# Mutations in a nanobody designed against an AP2 domain-containing protein

The target was an AP2 domain-containing protein from the Rhizobium/Agrobacterium group.

Target sequence: MISFDYTDGAGVYAGKATRGRSGLRYRRFETAAEALRFAVEDMPGAQQRGSLLEVNEARFDHNQIRALYDAPDYPLSRRSK

Starting nanobody, numbered sequentially along the chain: AVQLQASGGGFVQPGGSLRLSCAASGFTSGLIVMGWFRQAPGKEREFVSYINLITGRTIYEDSVKGRFTISRDNSKNTVYLQMNSLRAEDTATYYCAANYAGDPRDGGYAYWGQGTQVTVSS

The predicted pose of the binder on its target:
């Protein structure tokens, strides 16, 4: 059974559309809630489709990222839709 | 093809119990969240309960708190709504839905099942 808390540490892998730039393709966050917000609100839309959230040993694709971000128990304030 | 099938509705006396099931298939990305909604004739659809299948967190509408319990089986492909201490006002068509695509409270779910009728009557 795959599970985590929104407070668990998490990372985000950027989508393949960012290929060819020097710099980080992976970014670590103190919490999954922050990682999800970054992946949905801060990443450019071109990077979002190929992104992955990593929490502990589990990986979540962008559809799952969106569902976790939109969930009623998501703990942080969301900016606009 | 993505399918959600709600079942387990029926006729029951006040104070009785029913257990609804929502079985999911065809999800390539897996289930993340599932919710139950209900709609009585002439009323707007209202939120009943939800579960985050990743965190285990549950939320209930105030009027069903303590009487209804949402749960899942070990496979995560079926979610249940155990309804105890049923009342006439619980009479409605109950719908299950999966994976949010919008505001959680307004029913912004990507996928919806067919309804199952629950009737609570003497």
């Amino acid at each position: 059974m795959i599970s985590f808390d929104y407070t668990d540490g998490a990372g985000v892998y950027a989508g393949k559309a960012t290929r060819g730039r020097s710099g980080l393709r992976y970014r670590r966050f103190e919490t999954a809630a922050e990682a999800l917000r970054f992946a949905v609100e801060d990443m450019p839309g071109a990077q979002q489709r190929g992104s992955l959230l990593e929490v502990n040993e589990a990986r979540f694709d962008h559809n799952q990222i969106r569902a976790l971000y939109d969930a009623p128990d998501y703990p942080l304030s969301r900016r606009s839709k | 093809a993505v399918q959600l099938q709600a079942s387990g509705g029926g006729f029951v006396q006040p104070g009785g119990s029913l257990r609804l099931s929502c079985a999911a298939s065809g999800f390539t990305s897996g289930l993340i969240v599932m919710g139950w909604f209900r709609q009585a004739p002439g009323k707007e659809r209202e939120f009943v309960s939800y579960i985050n299948l990743i965190t285990g967190r549950t939320i209930y509408e105030d009027s069903v708190k303590g009487r209804f319990t949402i749960s899942r089986d070990n496979s995560k492909n079926t979610v249940y709504l155990q309804m105890n201490s049923l009342r006439a006002e619980d009479t409605a068509t109950y719908y299950c839905a999966a994976n949010y695509a919008g505001d959680p409270r307004d029913g912004g779910y990507a996928y919806w099942g067919q309804g199952t009728q629950v009737t609570v009557s003497s």

All structures and outcomes here were predicted by computation, and none was measured at the bench.

## Trial 1: p.Ile54Leu

Predicted affinity fell sharply with p.Ile54Leu in CDR2. In the starting design, the first reference, Ile54 packed against target Ser3, Phe4, Phe60 and Leu68 and made a main-chain hydrogen bond with Phe4. With leucine, the nanobody could not be placed reliably. The two residues are isomers, so this site probably selected for shape as well as hydrophobicity.

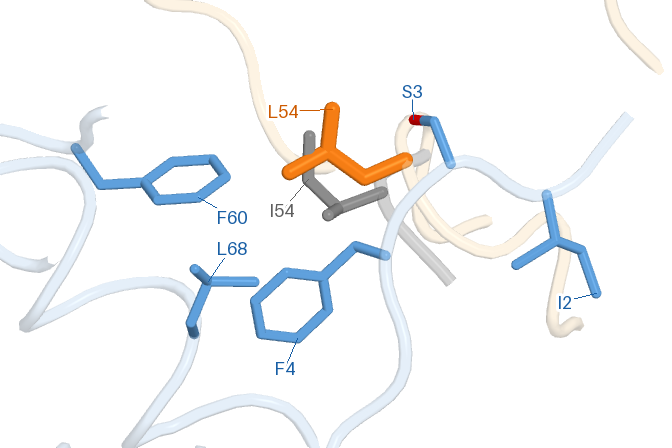
The p.Ile54Leu site, with the old side chain in gray, the new one in orange, and target Ile2, Ser3, Phe4, Phe60 and Leu68 in blue. Each close-up shows one of several predicted models, with close polar atoms joined by dashes; a bond that most other predictions lack is treated as absent in the text.

## Trial 2: p.Asn52Glu

The CDR2 mutation p.Asn52Glu caused a large fall in predicted affinity. Asn52 had hydrogen-bonded to target Tyr6 and Asp73, whereas the variant had no dependable binding mode. Glutamate lacks the amide donor and would put a negative charge beside Asp73, a likely source of repulsion.

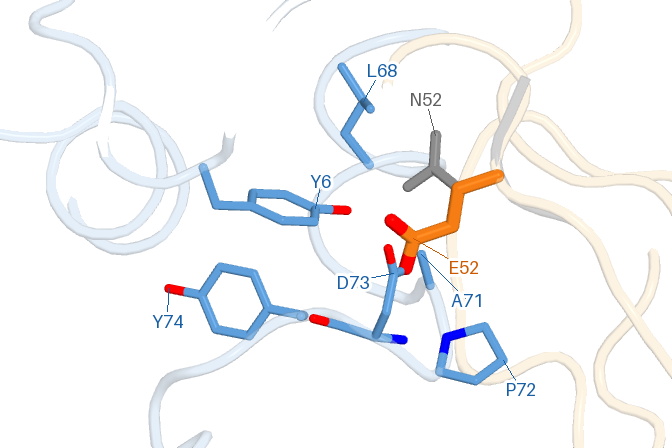
The p.Asn52Glu variant laid onto the reference pose, with target residues including Tyr6 and Asp73.

## Trial 3: p.Asn52Lys

With p.Asn52Lys, predicted affinity again fell steeply. Lysine might seem a natural partner for target Asp73, but no convincing complex emerged. Since both charges fared badly, the short reach and hydrogen-bonding geometry of asparagine probably mattered most.

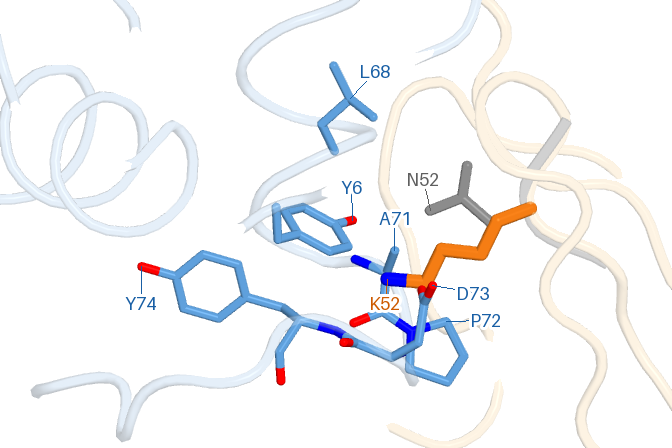
The p.Asn52Lys variant superposed on the reference pose, with target residues including Tyr6, Pro72 and Asp73.

## Trial 4: p.Ser29Gln

In CDR1, p.Ser29Gln left predicted affinity about level and was not kept. Ser29 had hydrogen-bonded to target Asp61 and met Gln64 through packing and a backbone hydrogen bond. Glutamine only grazed Gln64, and the nanobody's framework Arg72 lost contact with target Met1. These interactions apparently contributed little on balance.

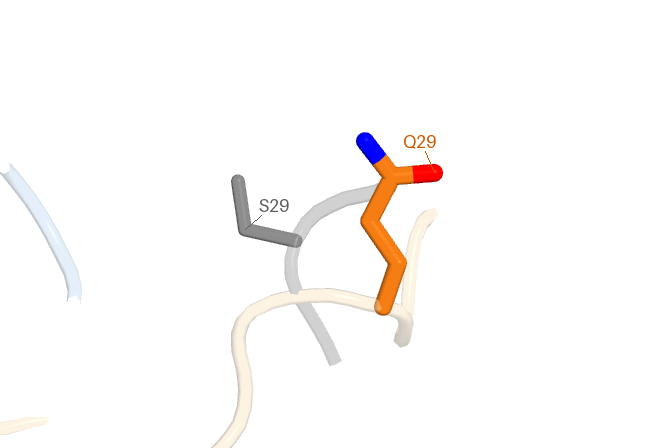
The p.Ser29Gln site, with the old binder laid onto the new pose and no target residue near enough to draw.

## Trial 5: p.Tyr50Asn

Predicted affinity dropped far below the reference with p.Tyr50Asn in CDR2. The tyrosine had rested against target Pro72 and hydrogen-bonded to Asp73; without it, the nanobody's placement became uncertain. Aromatic rings stack well on proline, and asparagine, though polar, presumably had neither the surface nor the reach to substitute.

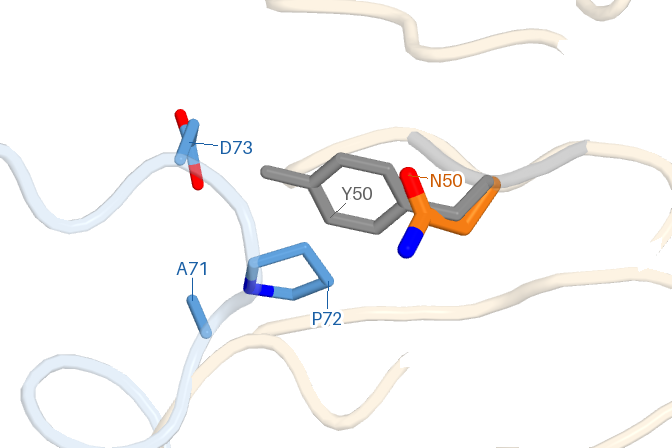
The p.Tyr50Asn variant on the reference pose, beside target Ala71, Pro72 and Asp73.

## Trial 6: p.Pro104Leu

The CDR3 mutation p.Pro104Leu raised predicted affinity, and this variant became the reference. Leucine packed against target Pro72, as proline had. Elsewhere, nanobody Gly30 gained a backbone hydrogen bond to target Gln64, while nanobody Tyr100 lost contact with target Ala71. A larger hydrophobic side chain or a less constrained loop may have improved the fit, but the contacts did not distinguish the two.

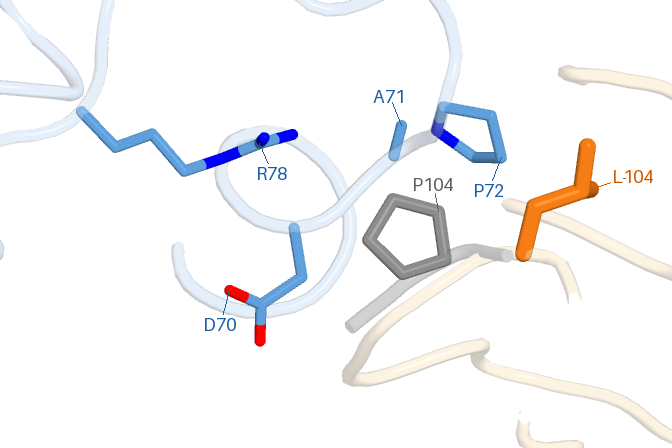
The p.Pro104Leu site with target Asp70, Ala71, Pro72 and Arg78.

## Trial 7: p.Tyr50Arg

A steep fall in predicted affinity followed p.Tyr50Arg. In the reference, Tyr50 lay against target Pro72 and Asp73 and hydrogen-bonded to the latter. Arginine offered length and a complementary charge, yet gave no trustworthy pose. Together with the asparagine result, this suggested that the aromatic ring itself was important.

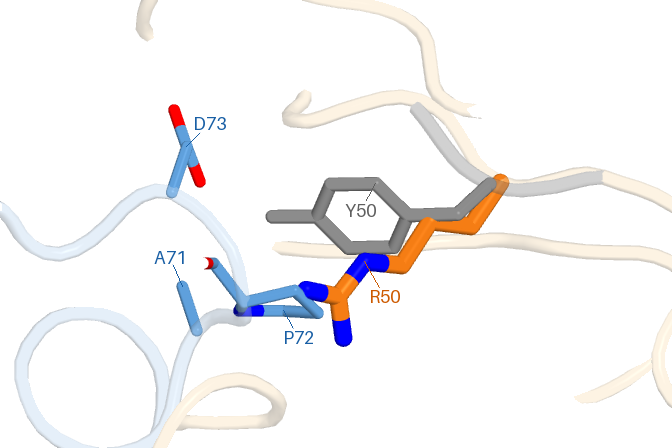
The p.Tyr50Arg variant overlaid on the reference pose, with target Ala71, Pro72 and Asp73.

## Trial 8: p.Gly30Ser

Predicted affinity hardly moved with p.Gly30Ser in CDR1, so glycine stayed. The hydrogen bond to target Gln64 survived, as a backbone interaction can when the side chain changes. Nanobody Tyr100 picked up a contact with target Asp70, to no evident benefit.

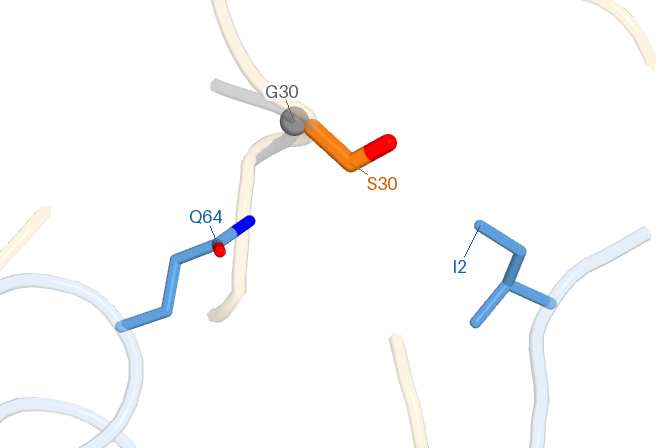
The p.Gly30Ser site with target Ile2 and Gln64.

## Trial 9: p.Ile32Gln

Also in CDR1, p.Ile32Gln lowered predicted affinity severely. Ile32 had sat against Gln64, Ala67 and Leu68 on a target helix, and the variant could not be positioned with confidence. An amide on this largely nonpolar surface would probably have shed water without finding replacement hydrogen bonds.

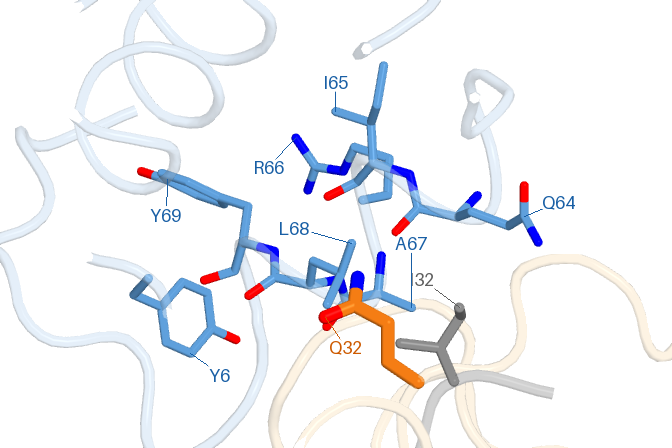
The p.Ile32Gln variant on the reference pose, with target residues including Gln64, Ala67 and Leu68.

## Trial 10: p.Ile54Gln

Predicted affinity fell heavily with p.Ile54Gln. Isoleucine had fitted against target Ser3, Phe4, Phe60 and Leu68, while glutamine yielded no reliable complex. Polarity would suit this patch poorly, but leucine had also fared badly, so loss of the β-branched shape was a plausible common cause.

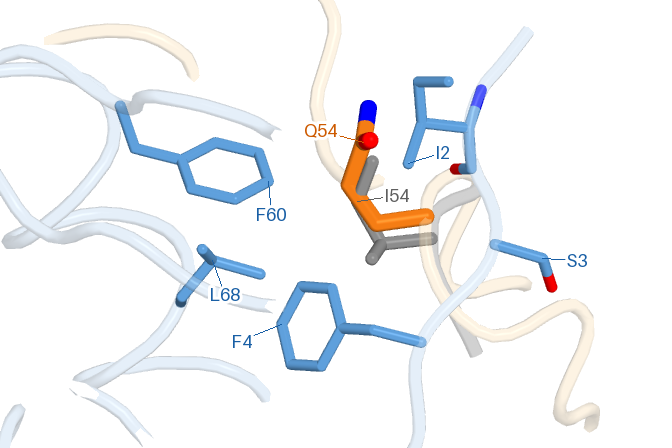
The p.Ile54Gln site with target Ile2, Ser3, Phe4, Phe60 and Leu68.

## Trial 11: p.Tyr100Ser

With p.Tyr100Ser in CDR3, predicted affinity rose, and the mutation joined Leu104 in the reference. By this stage Tyr100 had packed only against target Pro72. Serine instead contacted Ala67 and Asp70 and hydrogen-bonded to Asp70. A hydroxyl close to the backbone seemed to suit this helical surface better than one at the end of a bulky ring.

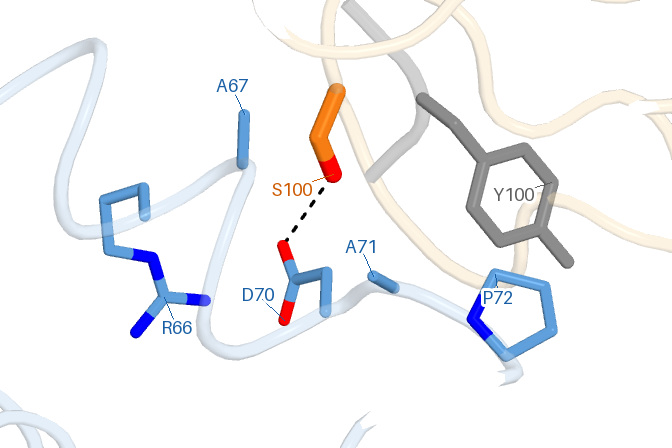
The p.Tyr100Ser site with target Arg66, Ala67, Asp70, Ala71 and Pro72.

## Trial 12: p.Asn52Glu

Repeated on the updated reference, p.Asn52Glu once more sent predicted affinity far down. Asn52 had still bridged target Tyr6 and Asp73, and glutamate again left the binding mode unresolved. The CDR3 changes evidently could not compensate.

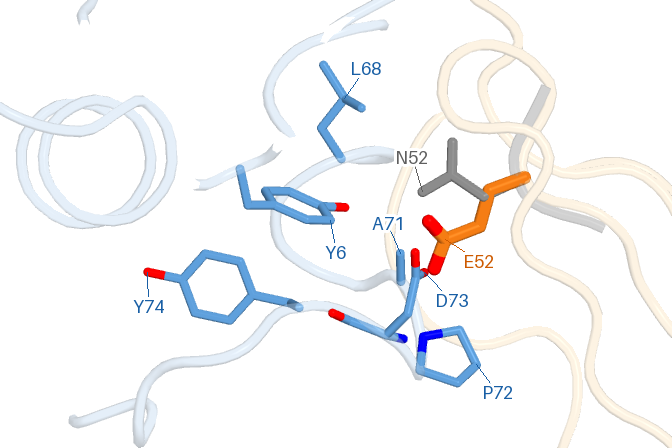
The p.Asn52Glu variant laid onto the updated reference pose, with target residues including Tyr6 and Asp73.

## Trial 13: p.Thr55Asn

The CDR2 mutation p.Thr55Asn brought a large drop in predicted affinity. Asparagine kept the hydrogen bond to target Asp73 but lost threonine's packing against Tyr6, and neighboring nanobody Ile54 lost its main-chain bond to target Phe4. Nanobody Tyr50 gained packing against Asp73, and contact with target Met1 passed from nanobody Asn74 to Lys76. Threonine's branched side chain may have both covered Tyr6 and held the loop in position for backbone pairing.

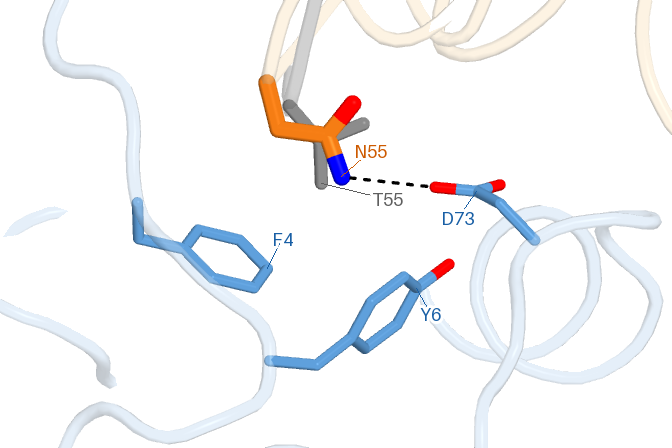
The p.Thr55Asn site with target Phe4, Tyr6 and Asp73.

## Trial 14: p.Asn52Tyr

Predicted affinity plunged with p.Asn52Tyr. Where asparagine had linked target Tyr6 and Asp73, tyrosine produced no credible pose. Acidic, basic and aromatic replacements had now all fared alike, and all were larger than asparagine, consistent with a tight site needing a compact polar group.

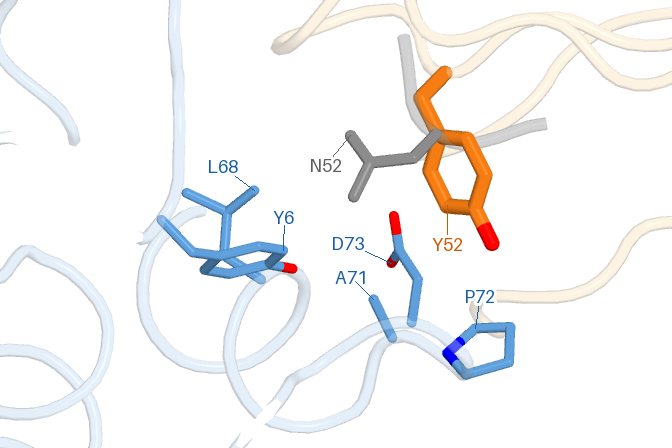
The p.Asn52Tyr site with target Tyr6, Leu68, Ala71, Pro72 and Asp73.

## Trial 15: p.Arg57Lys

The conservative CDR2 mutation p.Arg57Lys gave a rise in predicted affinity and was carried forward. Both residues packed against target Asp73, and both were positively charged. The slimmer lysine may have fitted more easily beside this crowded aspartate, but the unchanged contacts did not explain the gain.

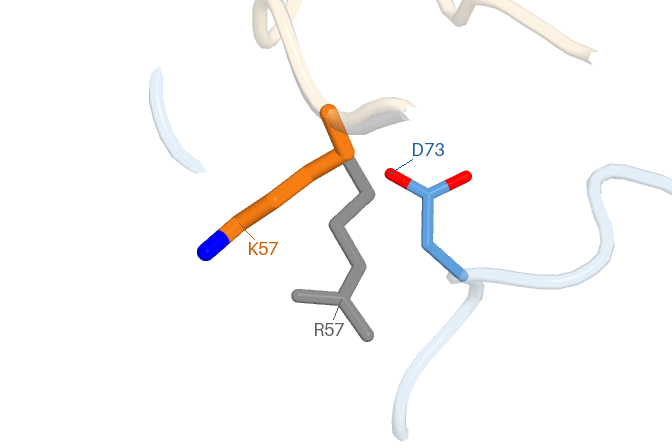
The p.Arg57Lys site with target Asp73.

## Trial 16: p.Leu53Thr

Predicted affinity fell with p.Leu53Thr in CDR2, and leucine was retained. Either side chain only brushed target Ile2, but the variant lost the backbone hydrogen bond between nanobody Gly30 and target Gln64. The effect may have been indirect, with Leu53 helping to position CDR1.

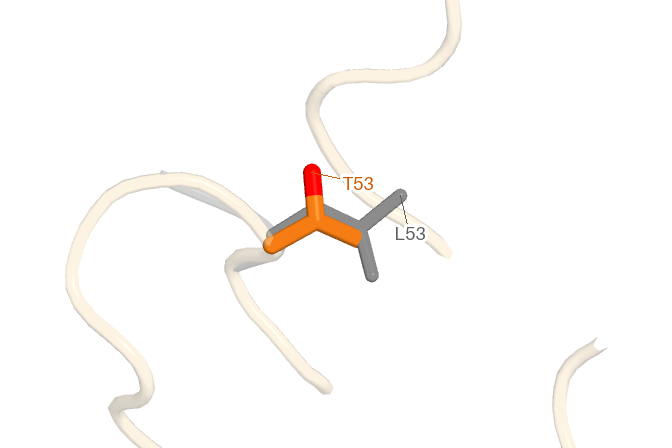
The p.Leu53Thr site, with no target residue close enough to show.

## The combination p.Arg57Lys/p.Tyr100Ser/p.Pro104Leu

The best design overall carried p.Arg57Lys/p.Tyr100Ser/p.Pro104Leu. Its predicted affinity stood far above that of the start, and its interface was modelled with confidence.

Final sequence: AVQLQASGGGFVQPGGSLRLSCAASGFTSGLIVMGWFRQAPGKEREFVSYINLITGKTIYEDSVKGRFTISRDNSKNTVYLQMNSLRAEDTATYYCAANSAGDLRDGGYAYWGQGTQVTVSS

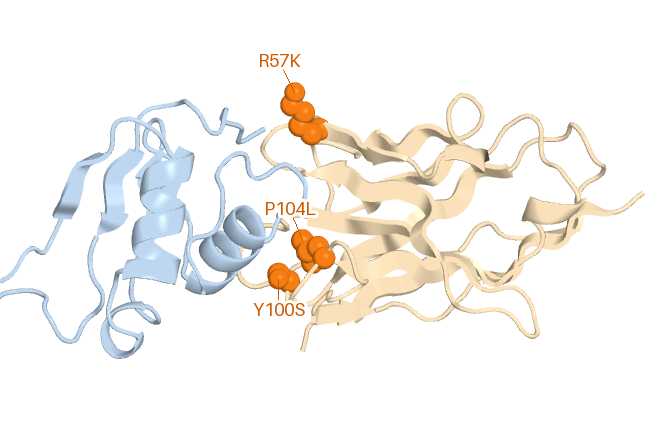
The whole final complex, with the target in pale blue, the nanobody in pale orange, and side chains that differ from the start as orange spheres.

## What the predictions favored against this target

The predictions favored a binder anchored through CDR2. Around target Tyr6, Pro72 and Asp73, they preferred the nanobody's aromatic Tyr50, the compact amide of Asn52 and the branched, hydroxyl-bearing Thr55, with lysine over arginine at 57. The target's nonpolar surface was best served by isoleucine at nanobody position 54, against Phe4, Phe60 and Leu68, and at 32, against the helix. In CDR3, a small hydrogen-bond donor at 100 suited target Asp70, and leucine at 104 suited target Pro72.

Nanobody positions 29 and 30 tolerated the mutations tried, while 53 did better with leucine than threonine despite scant direct contact. The changes to avoid, on these predictions, were larger or charged residues at 52, loss of the ring at 50, polar amides at 32 or 54, and loss of β-branching at 54 or 55. A positive charge near target Asp73 was no substitute for a side chain that fitted.